# Tuning a nanobody against a bacterial alkylphosphonate uptake protein

The starting design is a nanobody of 118 residues that meets its target, a bacterial alkylphosphonate uptake protein, almost entirely through its CDR3 loop. CDR3 lies between a lysine-rich loop and a strand of the target, making backbone hydrogen bonds to both.

Target sequence: MWRDYNWDSEDENKVELVVKDCNWNVLSNWDTVMATKDLKVKGGADIKRWDKFKNIRLTDNTEEIESGKMVLRTEFFKKI

Starting nanobody: QVQLVETGGGLVQPGGSLKLSCAASGSDDILSKMGWYRQAPGKQRELVATMNIDGNVKSEDSVKGRFTISRDNAKNTVYLQMNSLKPEDTAVYYCNALDYDEVGFRYWGQGTQVTVSS

Predicted starting complex, target first:
Amino acid sequence: MWRDYNWDSEDENKVELVVKDCNWNVLSNWDTVMATKDLKVKGGADIKRWDKFKNIRLTDNTEEIESGKMVLRTEFFKKI
Amino acid sequence: QVQLVETGGGLVQPGGSLKLSCAASGSDDILSKMGWYRQAPGKQRELVATMNIDGNVKSEDSVKGRFTISRDNAKNTVYLQMNSLKPEDTAVYYCNALDYDEVGFRYWGQGTQVTVSS
Repeated sequence: MWRDYNWDSEDENKVELVVKDCNWNVLSNWDTVMATKDLKVKGGADIKRWDKFKNIRLTDNTEEIESGKMVLRTEFFKKI
Repeated sequence: QVQLVETGGGLVQPGGSLKLSCAASGSDDILSKMGWYRQAPGKQRELVATMNIDGNVKSEDSVKGRFTISRDNAKNTVYLQMNSLKPEDTAVYYCNALDYDEVGFRYWGQGTQVTVSS
């Protein structure tokens, strides 16, 4: 709710962004996602298939989410 | 670790101009996306403009035509030329960078104050 609100305005340019996991399930802030394959991490330890990431945060880009300091491409993660 | 250093903020009169710079260090690679966000007192942080490595730009409608984002990829440096500044542009401006392929990290600068006041 708080991430995309302008409390005083409903501009016609305000598009509600829908972020979906790799299976087209809708993602929300605080969801948990799971990696669907081994993934390379720039600047960190690699992610293994089935690793879980809690407390995700939506961004202004429908192709990515955040978990802590990491940025995750939604195509590689599924909601659990 | 990537570190971002912003410069160029300050106090200007309405109609004035400023150019912000943000240099990234600690990465051997050209960063995937760099850009600027801003936060006015009592408001949420909002996108101002971003530019990916290919030069594609995304910017907020209220700054289009007045602000120009540019990058020097070899230096991992992003710039924001701000023209025709208005009091509503007053905010802390944060540099932001994204370093990833499949998974990566988002980095933020400390912020630089821009104040537009007569």

The binder's V103 and F105 rest on a largely hydrophobic patch, while charged residues around them, including D29 in CDR1, form salt bridges. Numbering is sequential along each chain and does not follow an antibody scheme.

All structures and outcomes here are computed predictions, untested by experiment. Each step alters the best design so far, called the incumbent, and is compared with it.

1. What happens with D99L and Y100D together? In CDR3, D99 forms a salt bridge with target K42, while Y100 lies against target R73 and hydrogen bonds to E64. The pair scores above the starting design and becomes the incumbent. L99 finds no steady partner, but D100 forms a salt bridge with R73, despite sitting near the like-charged E64, and binder D101 takes over the bridge to K42. The rearranged charge pairs may explain the gain, though neither change is tested alone.

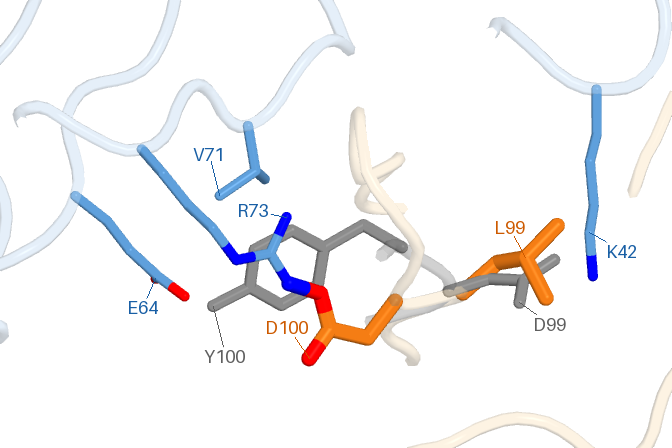
D99L and Y100D near target K42, E64 and R73, with old side chains in gray, new ones in orange and target residues in blue. In every panel, a dashed line is a polar contact in that particular model; only those that persist from model to model count as bonds in the text.

2. How does the loop respond to F105W with R106H? Binder F105 touches target V41, K69 and M70, and R106 has a salt bridge to E66 and a backbone bond to K69. The calculation strongly disfavors the pair and cannot place the nanobody reliably. Tryptophan may be too bulky, and a mostly neutral histidine is a poor substitute for arginine beside an acid, so either could be responsible.

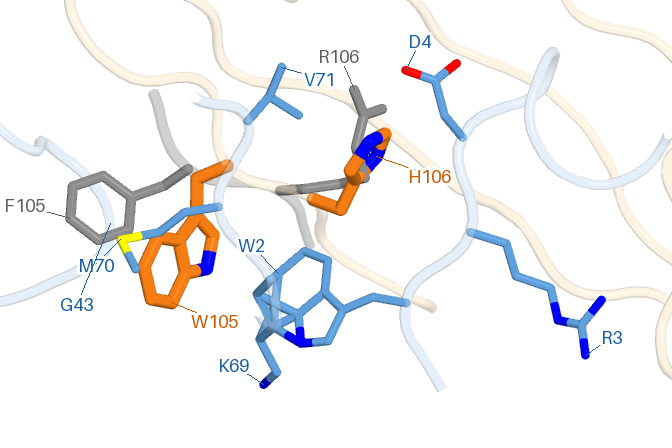
F105W and R106H, with target residues including G43, K69, M70 and V71.

3. What does shortening an acid with E102D do? Binder E102 reaches target K37 for a salt bridge, leans on L39 and hydrogen bonds to the backbone of K40. The variant scores below the incumbent. D102 still engages L39 and K40, but the bridge to K37 is gone, as is the one between binder D101 and target K42. Aspartate is one carbon shorter and probably cannot reach K37.

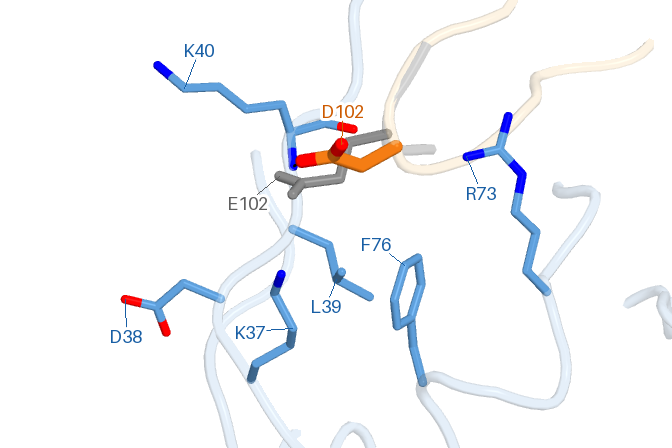
E102D beside target K37, L39 and K40.

4. What comes of combining K58R and V103Y? K58, in CDR2, only grazes target D60, whereas V103 nestles among target L39, V41, I47 and M70. The combination is predicted to be severely damaging, and no dependable binding mode emerges. A large, polar-tipped ring in a space that fits valine is the likelier cause, although the two changes are not separated.

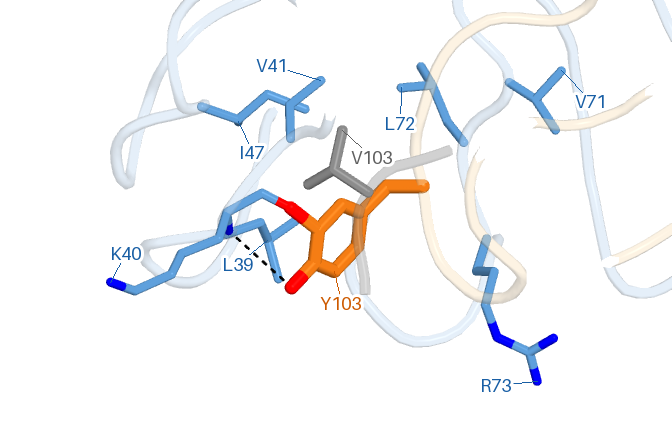
V103Y among target L39, V41, I47 and L72.

5. What is the effect of adding a methyl group with G104A? Binder G104 has no side chain and pairs its backbone with that of target V71. This design falls far below the incumbent, with no trustworthy placement. The loop as it stands may have trouble accommodating the methyl, but the contacts do not reveal why.

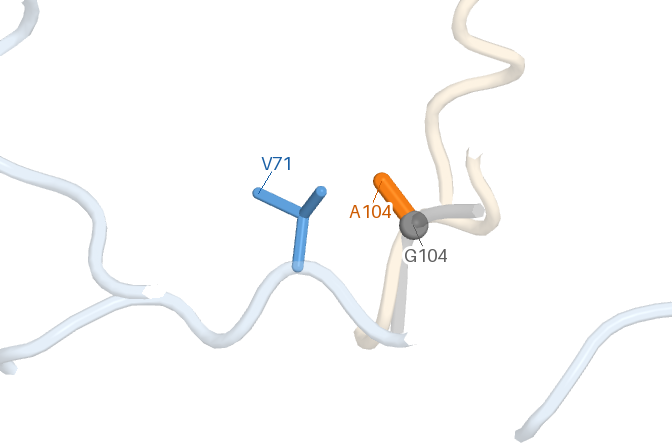
G104A next to target V71.

6. How do D29L and L98D fare? D29 in CDR1 forms a salt bridge with target K42, and L98 in CDR3 rests against target V71. The changes are heavily disfavored, leaving the position of the nanobody uncertain. One removes a charge pair and the other puts a charge against a hydrophobic side chain, and their shares of the loss are unknown.

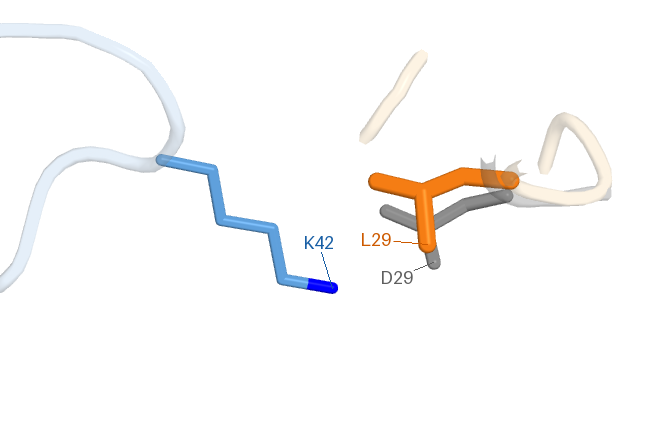
D29L near target K42, with the variant laid onto the earlier design's pose.

7. What about D101T with Y107G? Binder D101 pairs with target K42 and has a backbone hydrogen bond to R73, while Y107 lies against target K69. The result scores far below the incumbent, and no convincing complex forms. Threonine gives up the charge, while glycine removes a ring and makes the backbone more flexible. Both could plausibly unsettle CDR3.

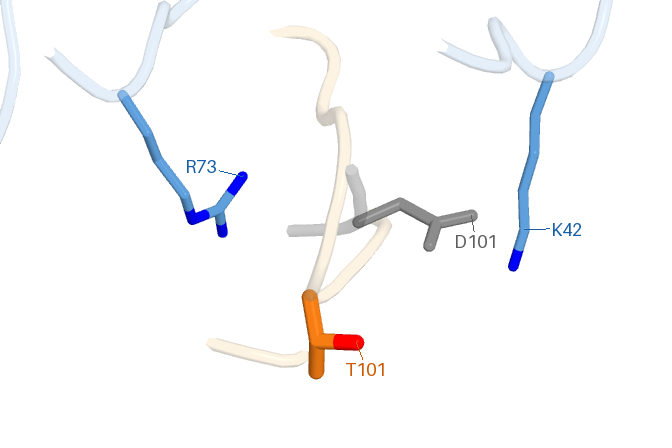
D101T near target K42 and R73, with the variant superimposed on the earlier design's pose.

8. How do E102D and G104A behave as a pair? The binder's glutamate contacts target K37, L39 and K40, and its glycine bonds to the backbone of V71. Together the changes are predicted to be very damaging. The nanobody has no reliable placement, as with G104A alone, so the shorter acid does not appear to compensate for alanine in this incumbent.

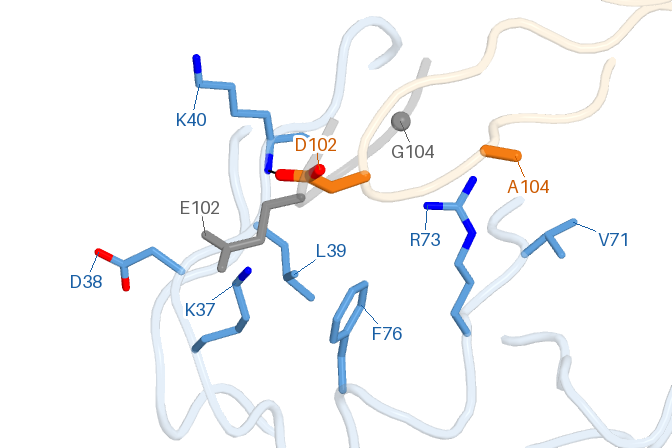
E102D and G104A with target K37, L39, K40 and V71.

9. What does lengthening an acid with D101E do? Binder D101 holds target K42 through packing and a salt bridge, and has a backbone hydrogen bond to R73. The calculation disfavors the change. E101 lies against K40 and K42, but makes neither the salt bridge nor the bond to R73. Since the charge is unchanged, the loss probably comes from where the longer side chain puts it.

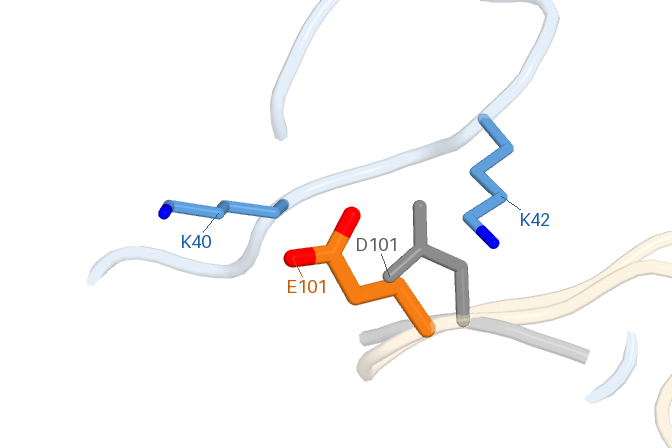
D101E beside target K40 and K42.

10. How does an aromatic ring fare in E102Y? The binder's glutamate bridges to target K37, touches L39 and bonds to the backbone of K40. Tyrosine scores far below it and yields no credible docking. Aspartate also loses K37 yet stays docked, which suggests that the problem is the ring's bulk or the absence of a carboxylate near the K40 backbone.

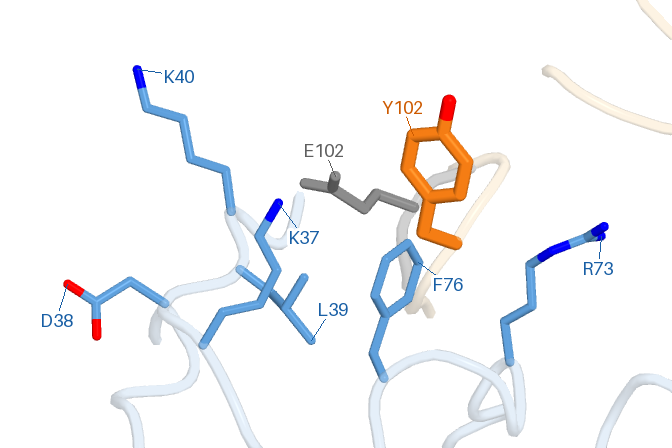
E102Y with target K37, L39, K40 and F76.

11. What follows from F105L plus Y107M? Binder F105 sits against target V41, K69 and M70, and Y107 also touches K69. Replacing both rings is strongly disfavored, and the complex is no longer well defined. Lost packing around K69 is a possible reason, but this step cannot say which replacement matters.

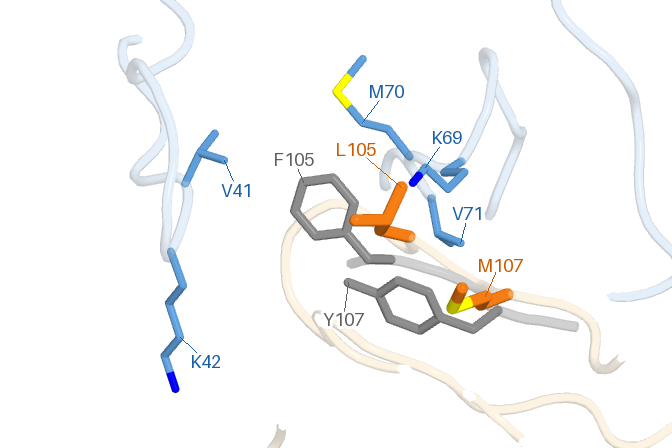
F105L and Y107M near target V41, K69 and M70, with the variant laid onto the earlier design's pose.

12. What happens when G104D introduces a charge? The binder's glycine meets target V71 backbone to backbone. Aspartate here is predicted to be highly damaging, with no settled arrangement of the two proteins. A carboxylate would probably sit poorly beside hydrophobic V71 and near the target's acidic E64.

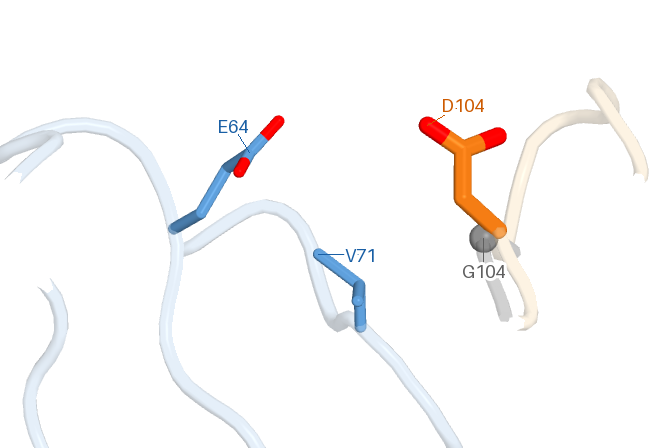
G104D with target E64 and V71.

13. How does the triple change E102N, V103G and G104A turn out? Binder E102 pairs with target K37, V103 packs among L39, V41, I47 and M70, and G104 bonds to V71. The variant lands far below the incumbent and cannot be positioned with confidence. Stripping away the valine side chain and the charge is likely costly, although G104A alone already causes a large drop in this incumbent.

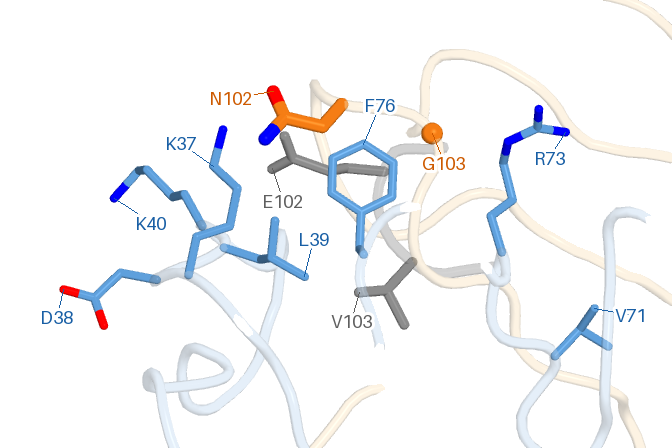
E102N and V103G with target K37, L39, K40 and V71.

14. What does F105L do by itself? The binder's phenylalanine contacts target V41, K69 and M70. Leucine is favored by the calculation, and this design becomes the incumbent. L105 keeps V41 and M70 and touches G43 in place of K69. Binder D29 and L99 now pack against target K42, and D101 against K40, though D101 loses its salt bridge to K42. The smaller hydrophobic residue may let the binder settle closer to the target loop. The loss in step 11 therefore seems to involve Y107M, alone or in combination.

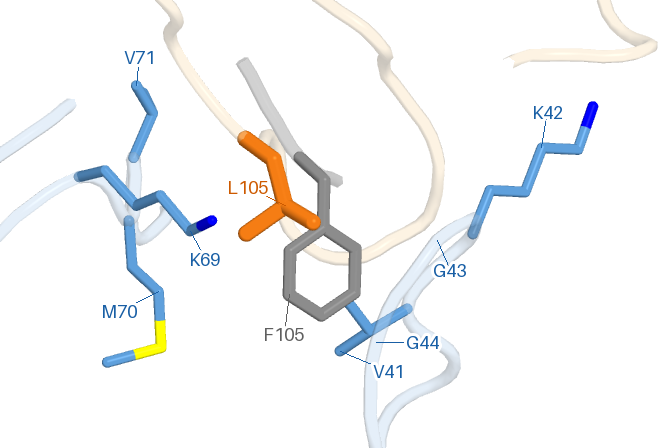
F105L among target V41, G43, K69 and M70.

15. What is the result of reversing a charge with R106E? Binder R106 forms a salt bridge with target E66, pairs its backbone with K69 and leans on V71. The reversal is strongly disfavored, and no clear binding mode survives. The likely reason is that attraction to E66 turns into repulsion.

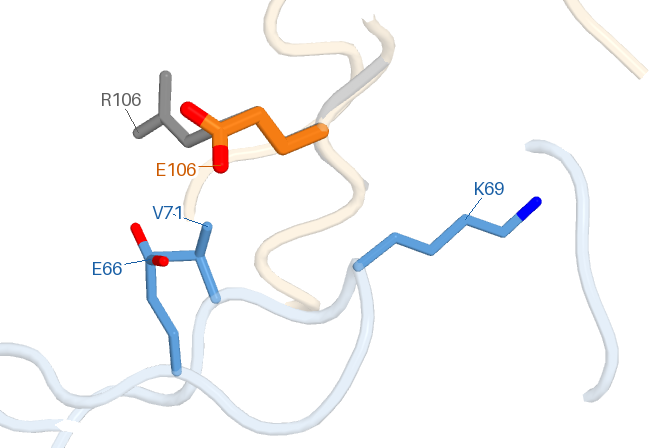
R106E near target E66, K69 and V71, with the variant overlaid on the earlier design's pose.

16. How does E102D fare with L105 in place? Binder E102 now bridges to target K37, packs against L39 and K40, and hydrogen bonds with K40 and R73. The change is predicted to be tolerated, scoring about level with the incumbent, which is kept. D102 loses K37 but retains the rest. Unlike in step 3, no contacts disappear elsewhere, which may be why the shorter acid is now roughly neutral.

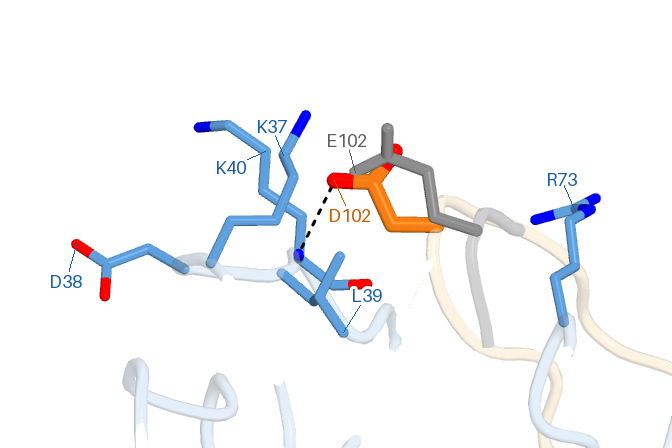
E102D with target K37, L39, K40 and R73.

17. What does D29F do in CDR1? In the incumbent, D29 touches target K42 without forming a salt bridge. Phenylalanine is predicted to be advantageous and is carried forward. F29 also packs against K42, while binder L98 loses its packing against target V71. A ring may cover the hydrocarbon part of the lysine better than a short acid does. This hints that L98D is the larger problem in step 6, though leucine at position 29 is not tested alone.

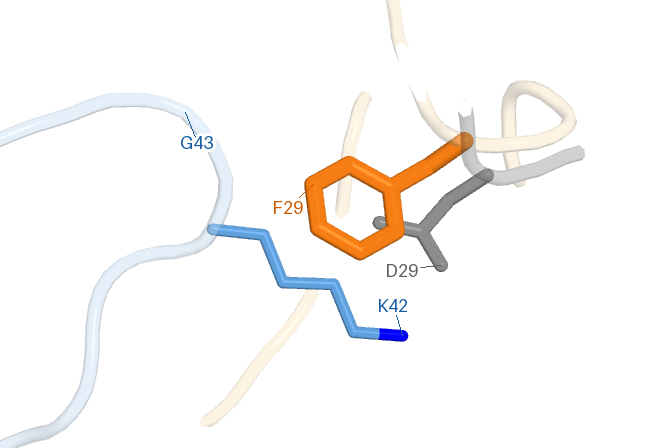
D29F beside target K42 and G43.

18. What comes of L98I, D101Y and V103T together? Binder L98 just brushes target V71, D101 contacts K40, K42 and R73, and V103 is surrounded by L39, V41, I47, M70 and L72. The trio scores far below the incumbent and gives no reliable complex. Threonine has valine's shape but brings a hydroxyl into a hydrophobic pocket, and tyrosine removes an acid beside lysines. Any of the three changes could contribute.

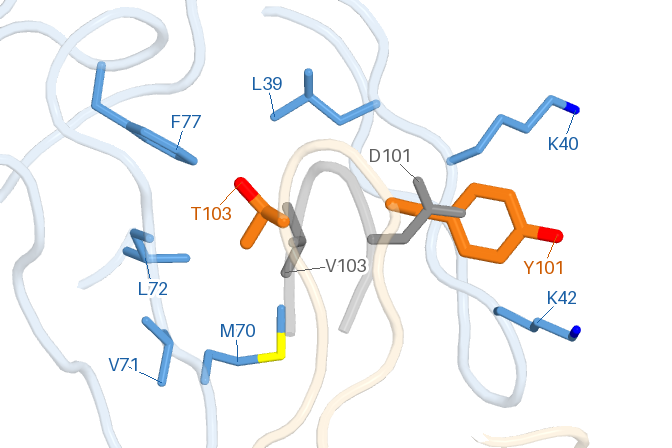
V103T and D101Y with target L39, K40, K42, M70 and L72.

19. How do D100Y, E102D and G104A combine? Binder D100 forms a salt bridge with target R73, E102 engages K37, L39, K40 and R73, and G104 bonds to the backbone of V71. The calculation favors the combination, making it the incumbent. Y100 packs against target W7 and hydrogen bonds to D8, while D102 keeps L39 and K40. A104 preserves the backbone bond and touches both V71 and W7. This design differs from that of step 8 by Y100, L105 and F29, so context matters. Tyrosine may recruit W7 and give the methyl a surface to rest on, but no variant isolates that effect.

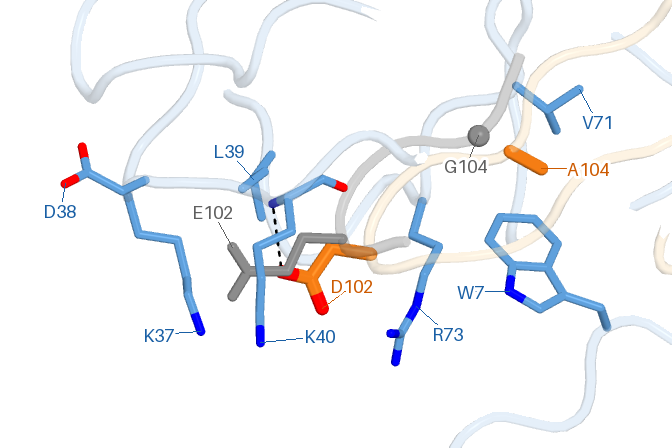
E102D and G104A with target W7, L39, K40 and V71.

The best design overall is the one from step 19, which scores far above the start and has a confidently predicted interface. It carries D29F, D99L, E102D, G104A and F105L, with position 100 back at its original tyrosine.

Final nanobody: QVQLVETGGGLVQPGGSLKLSCAASGSDFILSKMGWYRQAPGKQRELVATMNIDGNVKSEDSVKGRFTISRDNAKNTVYLQMNSLKPEDTAVYYCNALLYDDVALRYWGQGTQVTVSS

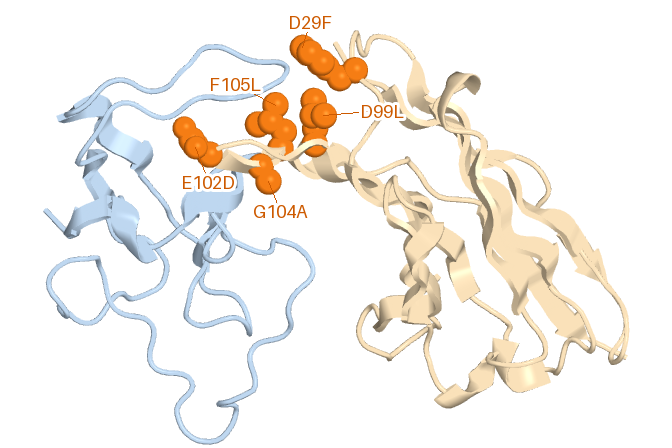
The whole final complex, with the target in pale blue, the binder in pale orange and side chains that differ from the start as orange spheres.

For this target, the predictions favor a CDR3 that pairs its backbone with target K40, K69 and V71 and fills the space between with compact hydrophobic side chains. On the binder, valine at 103 suits the pocket formed by target L39, V41, I47, M70 and L72, and leucine is preferred to phenylalanine at 105. Position 104 should stay small. Glycine serves in every earlier incumbent, whereas alanine is favored only in the design where it and Y100 meet target W7.

Around that core, the predictions favor aspartate at 101, an acid at 102, arginine at 106 facing target E66, and tyrosine at 107 against target K69. Target K42 need not have a salt bridge, since the binder's F29 and L99 pack against it in the best design. That model also has binder K33 and N52 meeting target D8, and binder K58 pairing with target E10, although no step isolates their value.

The clearest things to avoid are an acid at 104 or 106, tyrosine at 102 and the longer glutamate at 101. Every design that replaces V103 or Y107 also scores poorly, though always with other changes present. Finally, a change disfavored in one design can be part of a favored one once its neighbors differ.